Client: The target is a Roadblock/LC7 domain-containing protein from Actinomycetes.

Target sequence: MREAVLAELRKLRGEVVGVTDAAVASVDGMLVAADTDEVRPDVLAALAAAALGLGRSTGEEVGMGELREVVTRCQRGHIVVYAVRKKGLLVVLGDEGLDIGNLHLQSRPAVERLGDILAAG

Starting binder: VKIELKFKNVSPSIQEDVRNIARGGLKYIEQNGLDADQARKEAPQYRALRALASTIKSMGGSLEVIVEDN

Predicted complex (target, then binder):
Amino acid sequence: MREAVLAELRKLRGEVVGVTDAAVASVDGMLVAADTDEVRPDVLAALAAAALGLGRSTGEEVGMGELREVVTRCQRGHIVVYAVRKKGLLVVLGDEGLDIGNLHLQSRPAVERLGDILAAG
Amino acid sequence: VKIELKFKNVSPSIQEDVRNIARGGLKYIEQNGLDADQARKEAPQYRALRALASTIKSMGGSLEVIVEDN
Repeated sequence: MREAVLAELRKLRGEVVGVTDAAVASVDGMLVAADTDEVRPDVLAALAAAALGLGRSTGEEVGMGELREVVTRCQRGHIVVYAVRKKGLLVVLGDEGLDIGNLHLQSRPAVERLGDILAAG
Repeated sequence: VKIELKFKNVSPSIQEDVRNIARGGLKYIEQNGLDADQARKEAPQYRALRALASTIKSMGGSLEVIVEDN
């Protein structure tokens, strides 16, 4: 399970220009696997889970249905947290050159495969 | 180690999100054999709970996170 998740992270990082780091965690903030360089993946996982939870609660409050992702745009890059089924998440870090639209396009099948991997595990 | 959560003026949905993170924190603490002092310094979920507490405060509510040895 962990190795299959890591393979998906490496594939996504290789397919999408501008992705610098990626990790998968459960919504309780526990890290599953990470492909990261200069970040602490366990801290990233916990903070991503918090961000996802707030996004999910906001969407529910305003009646917009199920959360797909939370996008945080920073001075020097992007942080994107995707919901992976009910209990998982994928967090992706990208530099300023990251094309968010392309990331969403490439991430859809990755999120689906990750959902299958986490359910099997 | 135990984690206690005290809420004021927090929606049930946000409370459940906070409880999920706290449960993850307890798993992390158990897996790494941390005591309460170490948990507050080392458990990533505690840092996430502190960030949520700050956000909740900005919204007019409160969240107090208490980490204690058994």

Consultant: All structures and outcomes here are computed predictions, with no experimental confirmation.

Client: True or false: the binder's p.Gly24Tyr variant is predicted to bind less tightly than the starting design.

Consultant: True, far less tightly. Gly24, in the binder's first helix, just grazes target Asp28 and Met30, and with tyrosine there the binder cannot be placed reliably. Glycine has no side chain, so a ring may simply lack room. The starting design remains the template, the best design so far and the one that receives new mutations.

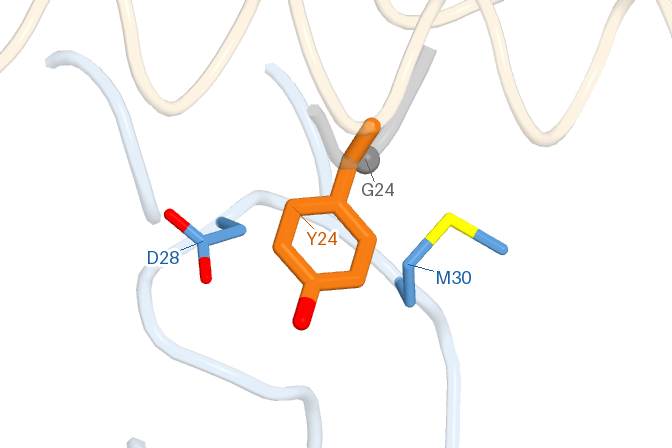
Close-up of p.Gly24Tyr beside target Asp28 and Met30, with the old residue gray, the new one orange and the target's residues blue. Throughout, dashed lines are the polar contacts of just the one model drawn; the text goes by what most predictions agree on, which may be fewer bonds.

Client: My colleague expects p.Ser13Ala with p.Gln45Glu to bind more poorly than the template. Is that so?

Consultant: Yes, predicted binding is much poorer. In the template, Ser13 in helix 1 hydrogen-bonds to target Ser57 and Glu60, and Gln45 in helix 3 to the backbone of target Gly29. The variant has no dependable bound structure. Both mutations remove a side-chain hydrogen-bond donor, but their effects cannot be separated.

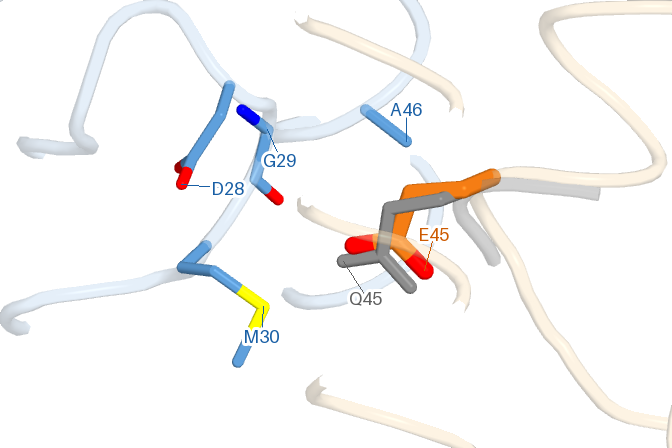
The p.Gln45Glu mutation with target Asp28, Gly29, Met30 and Ala46.

Client: Does p.Gly24Phe improve predicted binding, or is it a liability?

Consultant: It's a severe liability in the prediction. Glycine's faint contact with target Asp28 and Met30 again gives way to an uncertain placement. Phenylalanine lacks tyrosine's hydroxyl, so the bulk they share is the likelier problem.

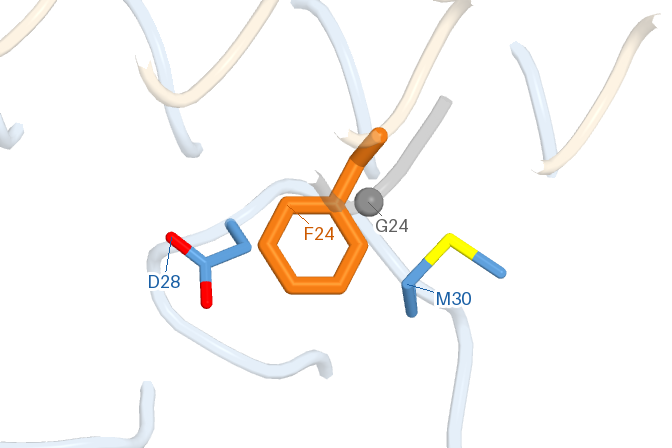
The p.Gly24Phe mutation beside target Asp28 and Met30.

Client: Claim: the p.Leu52Val variant is a better predicted binder than the template. Agree or disagree?

Consultant: Disagree; it is predicted to bind worse. Leu52, in the binder's third helix, rests against target Ala50 and Leu54, whereas valine only brushes Ala50. The shorter side chain seems unable to span this hydrophobic patch.

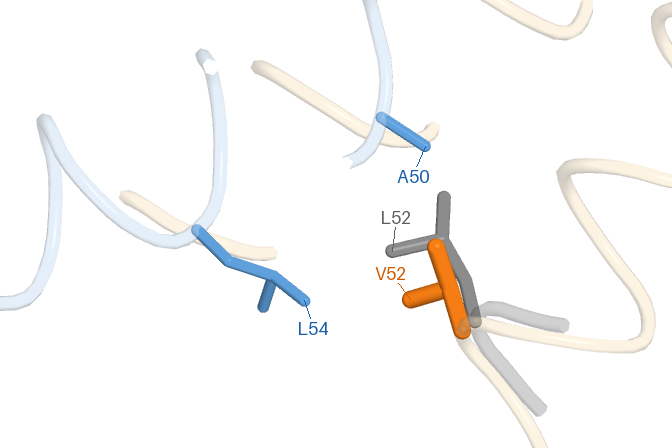
The p.Leu52Val mutation with target Ala50 and Leu54.

Client: True or false: p.Gln31Glu weakens modelled binding relative to the template.

Consultant: False; modelled binding is roughly equal. Glutamine and glutamate both just skim target Met30 from helix 1, which suggests a peripheral position that tolerates a negative charge. The mutation is not kept.

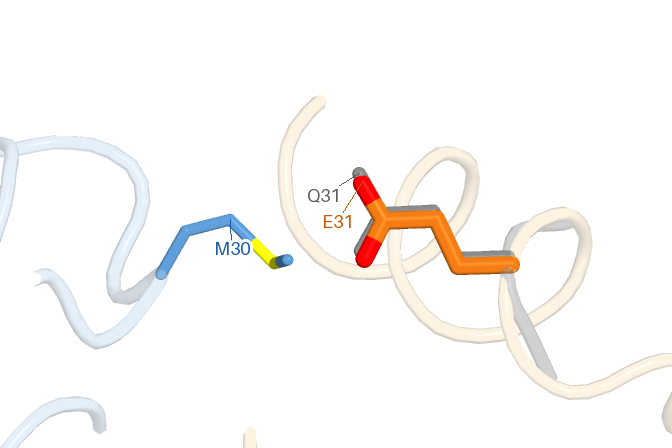
The p.Gln31Glu mutation next to target Met30.

Client: Is it true, as my colleague thinks, that p.Asp17Gln lowers predicted affinity?

Consultant: No, this variant is predicted to bind more strongly. Asp17 in helix 1 lies against target Gly53 and hydrogen-bonds to target Ser57. Glutamine keeps the Gly53 contact and loses that bond, while the backbone of binder Ser13 gains one to Ser57. A neutral side chain may let the helix settle more favorably here. This variant becomes the template.

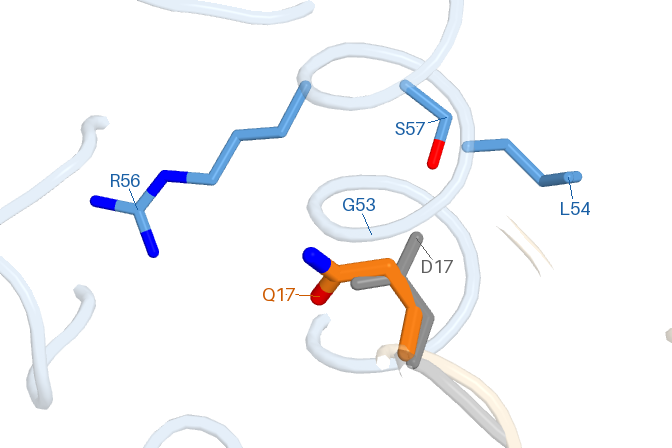
The p.Asp17Gln mutation among target Gly53, Leu54, Arg56 and Ser57.

Client: Does p.Arg47Glu together with p.Leu52Ile help computed binding, or is the pair a liability?

Consultant: It's a predicted liability. Arg47 in helix 3 leans on target Val43, close to the like charge of target Arg40; glutamate only grazes target Val43 and Leu47. Isoleucine keeps leucine's contact with target Ala50 but loses Leu54. That echoes valine, though the pair alone cannot show which mutation is responsible. Neither carries forward from this variant.

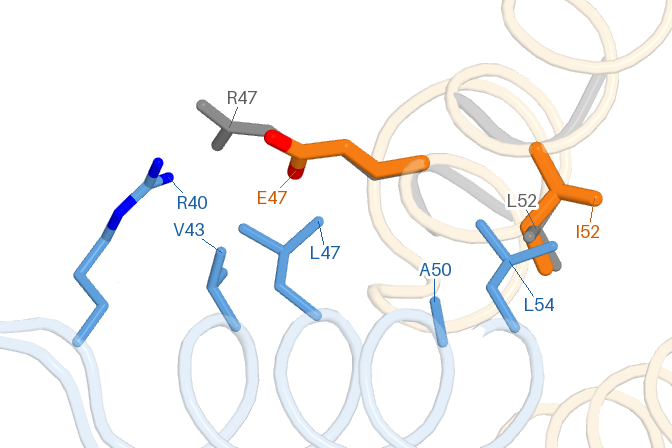
The p.Leu52Ile and p.Arg47Glu mutations with target Arg40, Val43, Leu47, Ala50 and Leu54.

Client: Claim: p.Pro44Tyr plus p.Gln45Phe beats the template in predicted binding. Agree or disagree?

Consultant: Disagree; it is expected to bind far worse. In the template's third helix, Pro44 sits against target Asp42 and Val43, and Gln45 bonds to the backbone of target Gly29. With two aromatic residues, no convincing complex emerges. Crowding and loss of the hydrogen-bonding amide are both plausible causes.

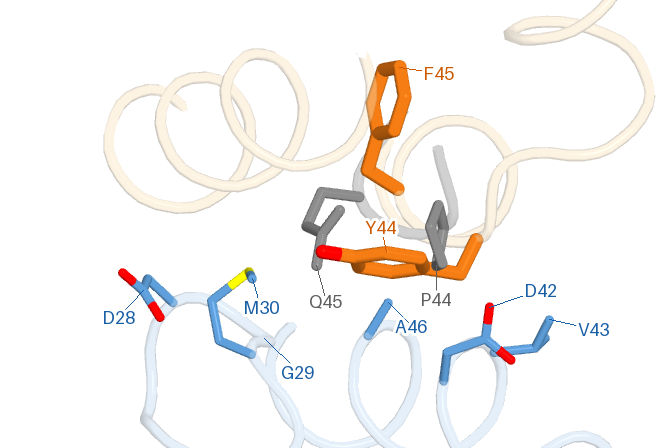
The p.Pro44Tyr and p.Gln45Phe mutations with target Asp28, Gly29, Met30, Asp42, Val43 and Ala46.

Client: True or false: the p.Ile21Met variant is computed to bind less tightly than the template.

Consultant: True, computed binding is weaker. Ile21 in helix 1 contacts target Asp28 and Ala49. Methionine trades Asp28 for target Ala50, and binder Gln45 gains packing against target Gly29. The branched, less flexible isoleucine may fit this spot better, although the contacts alone don't explain the drop.

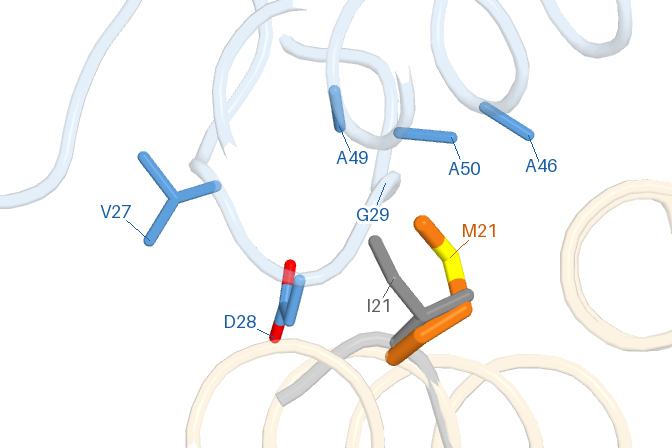
The p.Ile21Met mutation near target Asp28, Gly29, Ala49 and Ala50.

Client: My colleague expects poorer binding from p.Ser13Glu combined with p.Ala48Leu. What is your opinion?

Consultant: The prediction backs your colleague by a wide margin. Template Ser13 bonds to target Ser57 and Glu60, and Ala48 in helix 3 nestles against target Ala46; the variant has no trustworthy placement. Glutamate could repel Glu60, and leucine could overfill a space suited to alanine. Either or both may be at fault.

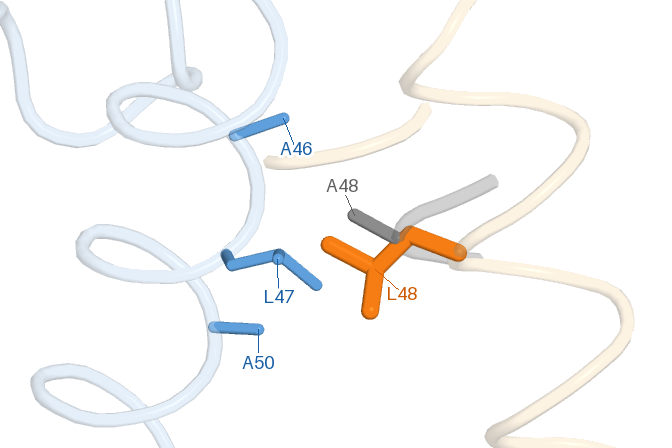
The p.Ala48Leu mutation facing target Ala46, Leu47 and Ala50.

Client: Is p.Gln45Asn an improvement or a liability?

Consultant: It's a liability for predicted binding. Binder Gln45 hydrogen-bonds to the backbone of target Gly29, while asparagine, one methylene shorter, bonds to the backbone of target Asp28 instead. An amide alone is apparently not enough; its reach seems to matter too.

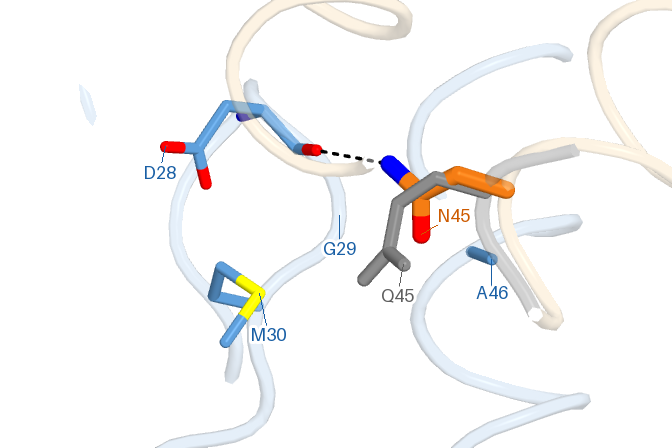
The p.Gln45Asn mutation with target Asp28, Gly29, Met30 and Ala46.

Client: Claim: p.Gln45Leu with p.Leu52Glu gives a better modelled binder than the template. Agree or disagree?

Consultant: Disagree; modelled binding is far worse, and the binder finds no well-defined position. Leucine's side chain cannot replace the hydrogen bond to target Gly29, and glutamate brings a charge to where Leu52 covers target Ala50 and Leu54. Both look like chemical mismatches, in unknown proportions. The template still carries only p.Asp17Gln.

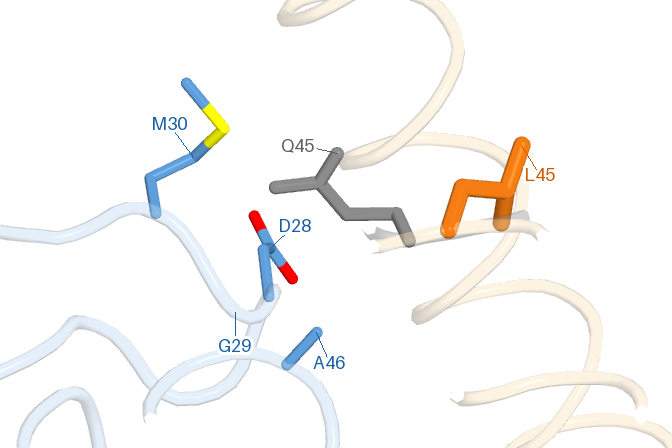
The p.Gln45Leu mutation beside target Asp28, Gly29, Met30 and Ala46.

Client: True or false: p.Ser54Asp plus p.Thr55Glu loosens predicted binding compared with the template.

Consultant: False; predicted binding is tighter. Both sit in the binder's third helix, where neither Ser54 nor Asp54 makes a lasting target contact. Thr55 scarcely reaches target Leu54, whereas Glu55 lies against it, presumably through the methylenes of its longer side chain. That may contribute, but neither mutation is tested alone. Both join the template.

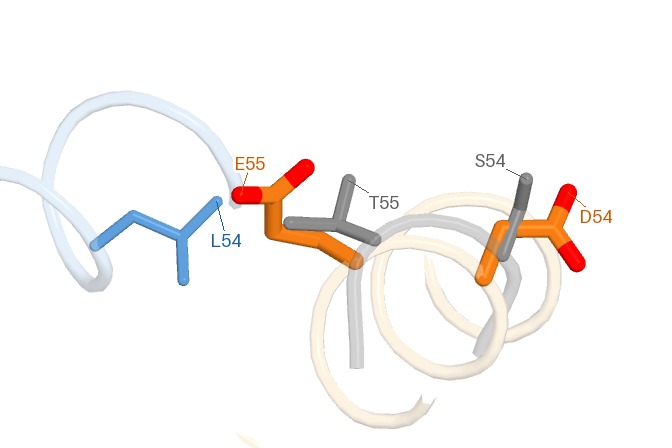
The p.Thr55Glu and p.Ser54Asp mutations with target Leu54.

Client: Is my colleague right to expect that p.Arg47Glu, added alone to this template, weakens binding?

Consultant: No, it is predicted to strengthen binding. Binder Arg47 rests on target Val43, while glutamate makes only light contact with target Arg40, Val43 and Leu47. With less packing, the gain is probably electrostatic, from a negative charge near Arg40. It also points to p.Leu52Ile as the burden in the earlier pair, though the template has changed since. Glu47 is carried forward.

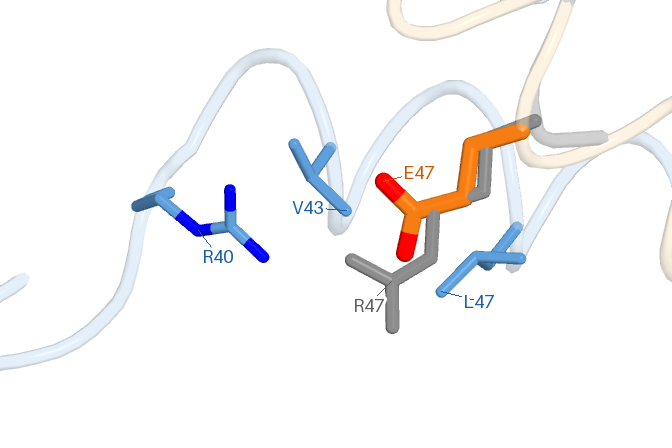
The p.Arg47Glu mutation near target Arg40, Val43 and Leu47.

Client: Does p.Pro44His raise predicted affinity, or is it a liability?

Consultant: It's a major predicted liability. Histidine still meets target Asp42 and Val43, as proline does, but binder Lys27 loses its packing against target Met30, and binder Ala48 its packing against target Leu47. The larger residue may shift how the whole binder sits.

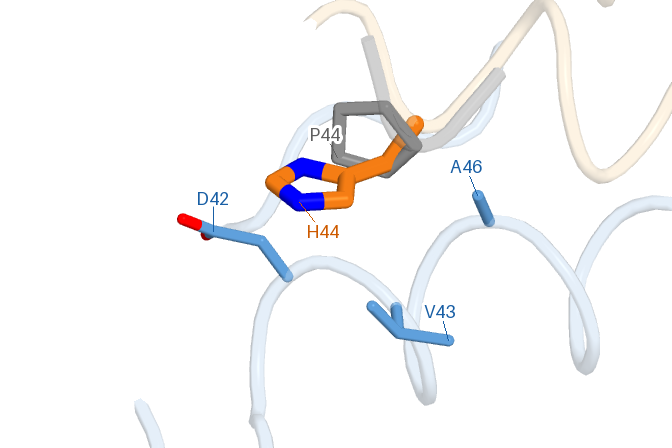
The p.Pro44His mutation with target Asp42, Val43 and Ala46.

Client: Claim: the p.Ile21His variant outdoes the template in computed binding. Agree or disagree?

Consultant: Disagree; it is computed to bind much worse. Like methionine, histidine contacts target Ala49 and Ala50 in place of Asp28 and Ala49. It adds a hydrogen bond to the Ala50 backbone, and binder Glu47 gains a salt bridge with target Arg40, yet these do not compensate. A polar ring may be a poor match for this alanine-lined surface.

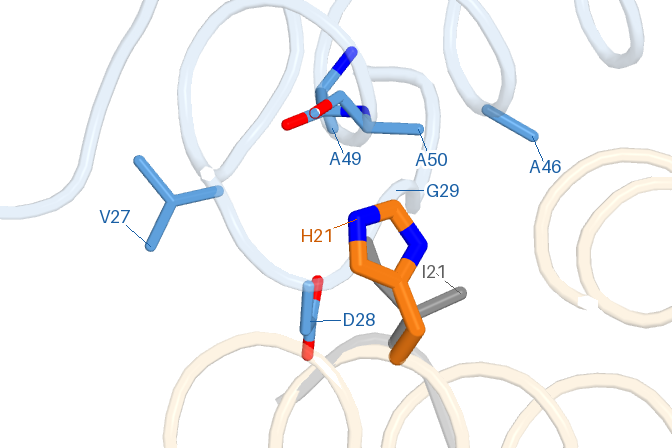
The p.Ile21His mutation among target Asp28, Ala46, Ala49 and Ala50.

Client: True or false: p.Gln31Arg with p.Pro44Glu is expected to bind less tightly than the template.

Consultant: True, expected binding is far weaker. Template Gln31 only brushes target Met30, while Pro44 fits against target Asp42 and Val43; the variant's bound arrangement is uncertain. Repulsion between the new glutamate and Asp42 is a reasonable suspicion, but the arginine cannot be cleared.

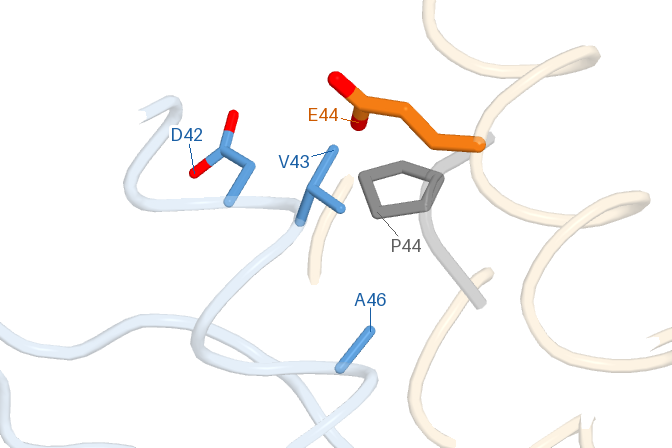
The p.Pro44Glu mutation, with the variant laid onto the template's pose, beside target Asp42, Val43 and Ala46.

Client: My colleague thinks the p.Lys27Tyr variant has poorer predicted binding than the template. Is that true?

Consultant: Yes, predicted binding is far poorer. Lys27 in helix 1 forms a salt bridge with target Asp28 and lies along target Met30. Tyrosine keeps the Met30 contact but loses the charge pairing, which likely explains the fall. A new salt bridge between binder Glu47 and target Arg40 does not make up for it, and the template stands.

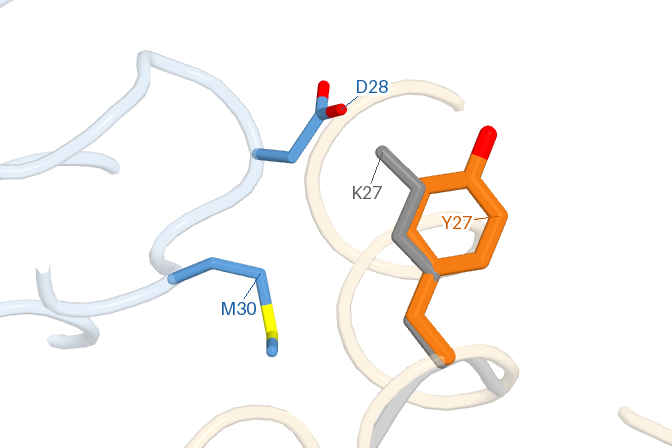
The p.Lys27Tyr mutation beside target Asp28 and Met30.

Client: Which design is best overall?

Consultant: The one carrying p.Asp17Gln, p.Arg47Glu, p.Ser54Asp and p.Thr55Glu. It is predicted to bind far better than the starting design, and its interface is modelled with confidence.

Final binder: VKIELKFKNVSPSIQEQVRNIARGGLKYIEQNGLDADQARKEAPQYEALRALADEIKSMGGSLEVIVEDN

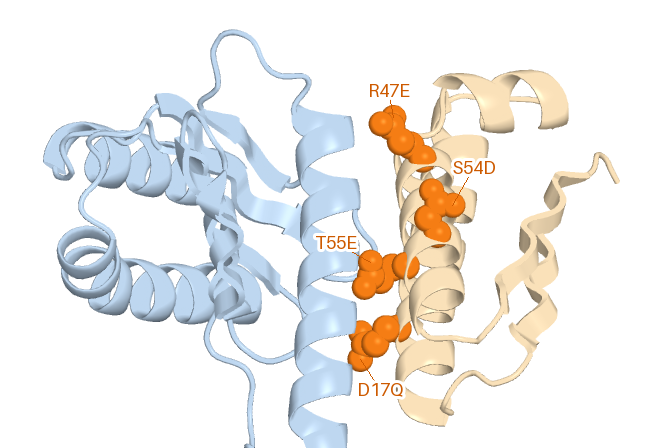
The whole final complex, with the target pale blue, the binder pale orange and the side chains that differ from the start as orange spheres.

Client: So what does this target want from a binder?

Consultant: In the binder's first helix, the predictions favor glutamine at 17 over target Gly53, isoleucine at 21 against target Asp28 and Ala49, and a positive lysine at 27 paired with Asp28. Binder Ser13 bonds to target Ser57 and Glu60, and binder Tyr28 covers target Met30, although Ser13 is never changed alone and Tyr28 is never changed at all.

In the third helix, they favor compact proline at 44 against target Asp42 and Val43, glutamine at 45 to reach the backbone of target Gly29, and glutamate at 47 near target Arg40. Leucine at 52 spans target Ala50 and Leu54. Small Ala48, against target Ala46 and Leu47, and the acidic pair Asp54 and Glu55 also feature in the favored binder, on evidence from double mutations only.

The predictions argue against aromatic rings at binder positions 24 and 44, methionine or histidine at 21, giving up the charge at 27, a shorter amide at 45, and beta-branched residues at 52. An extra hydrogen bond or salt bridge is no guarantee of better predicted binding when an existing close fit is lost.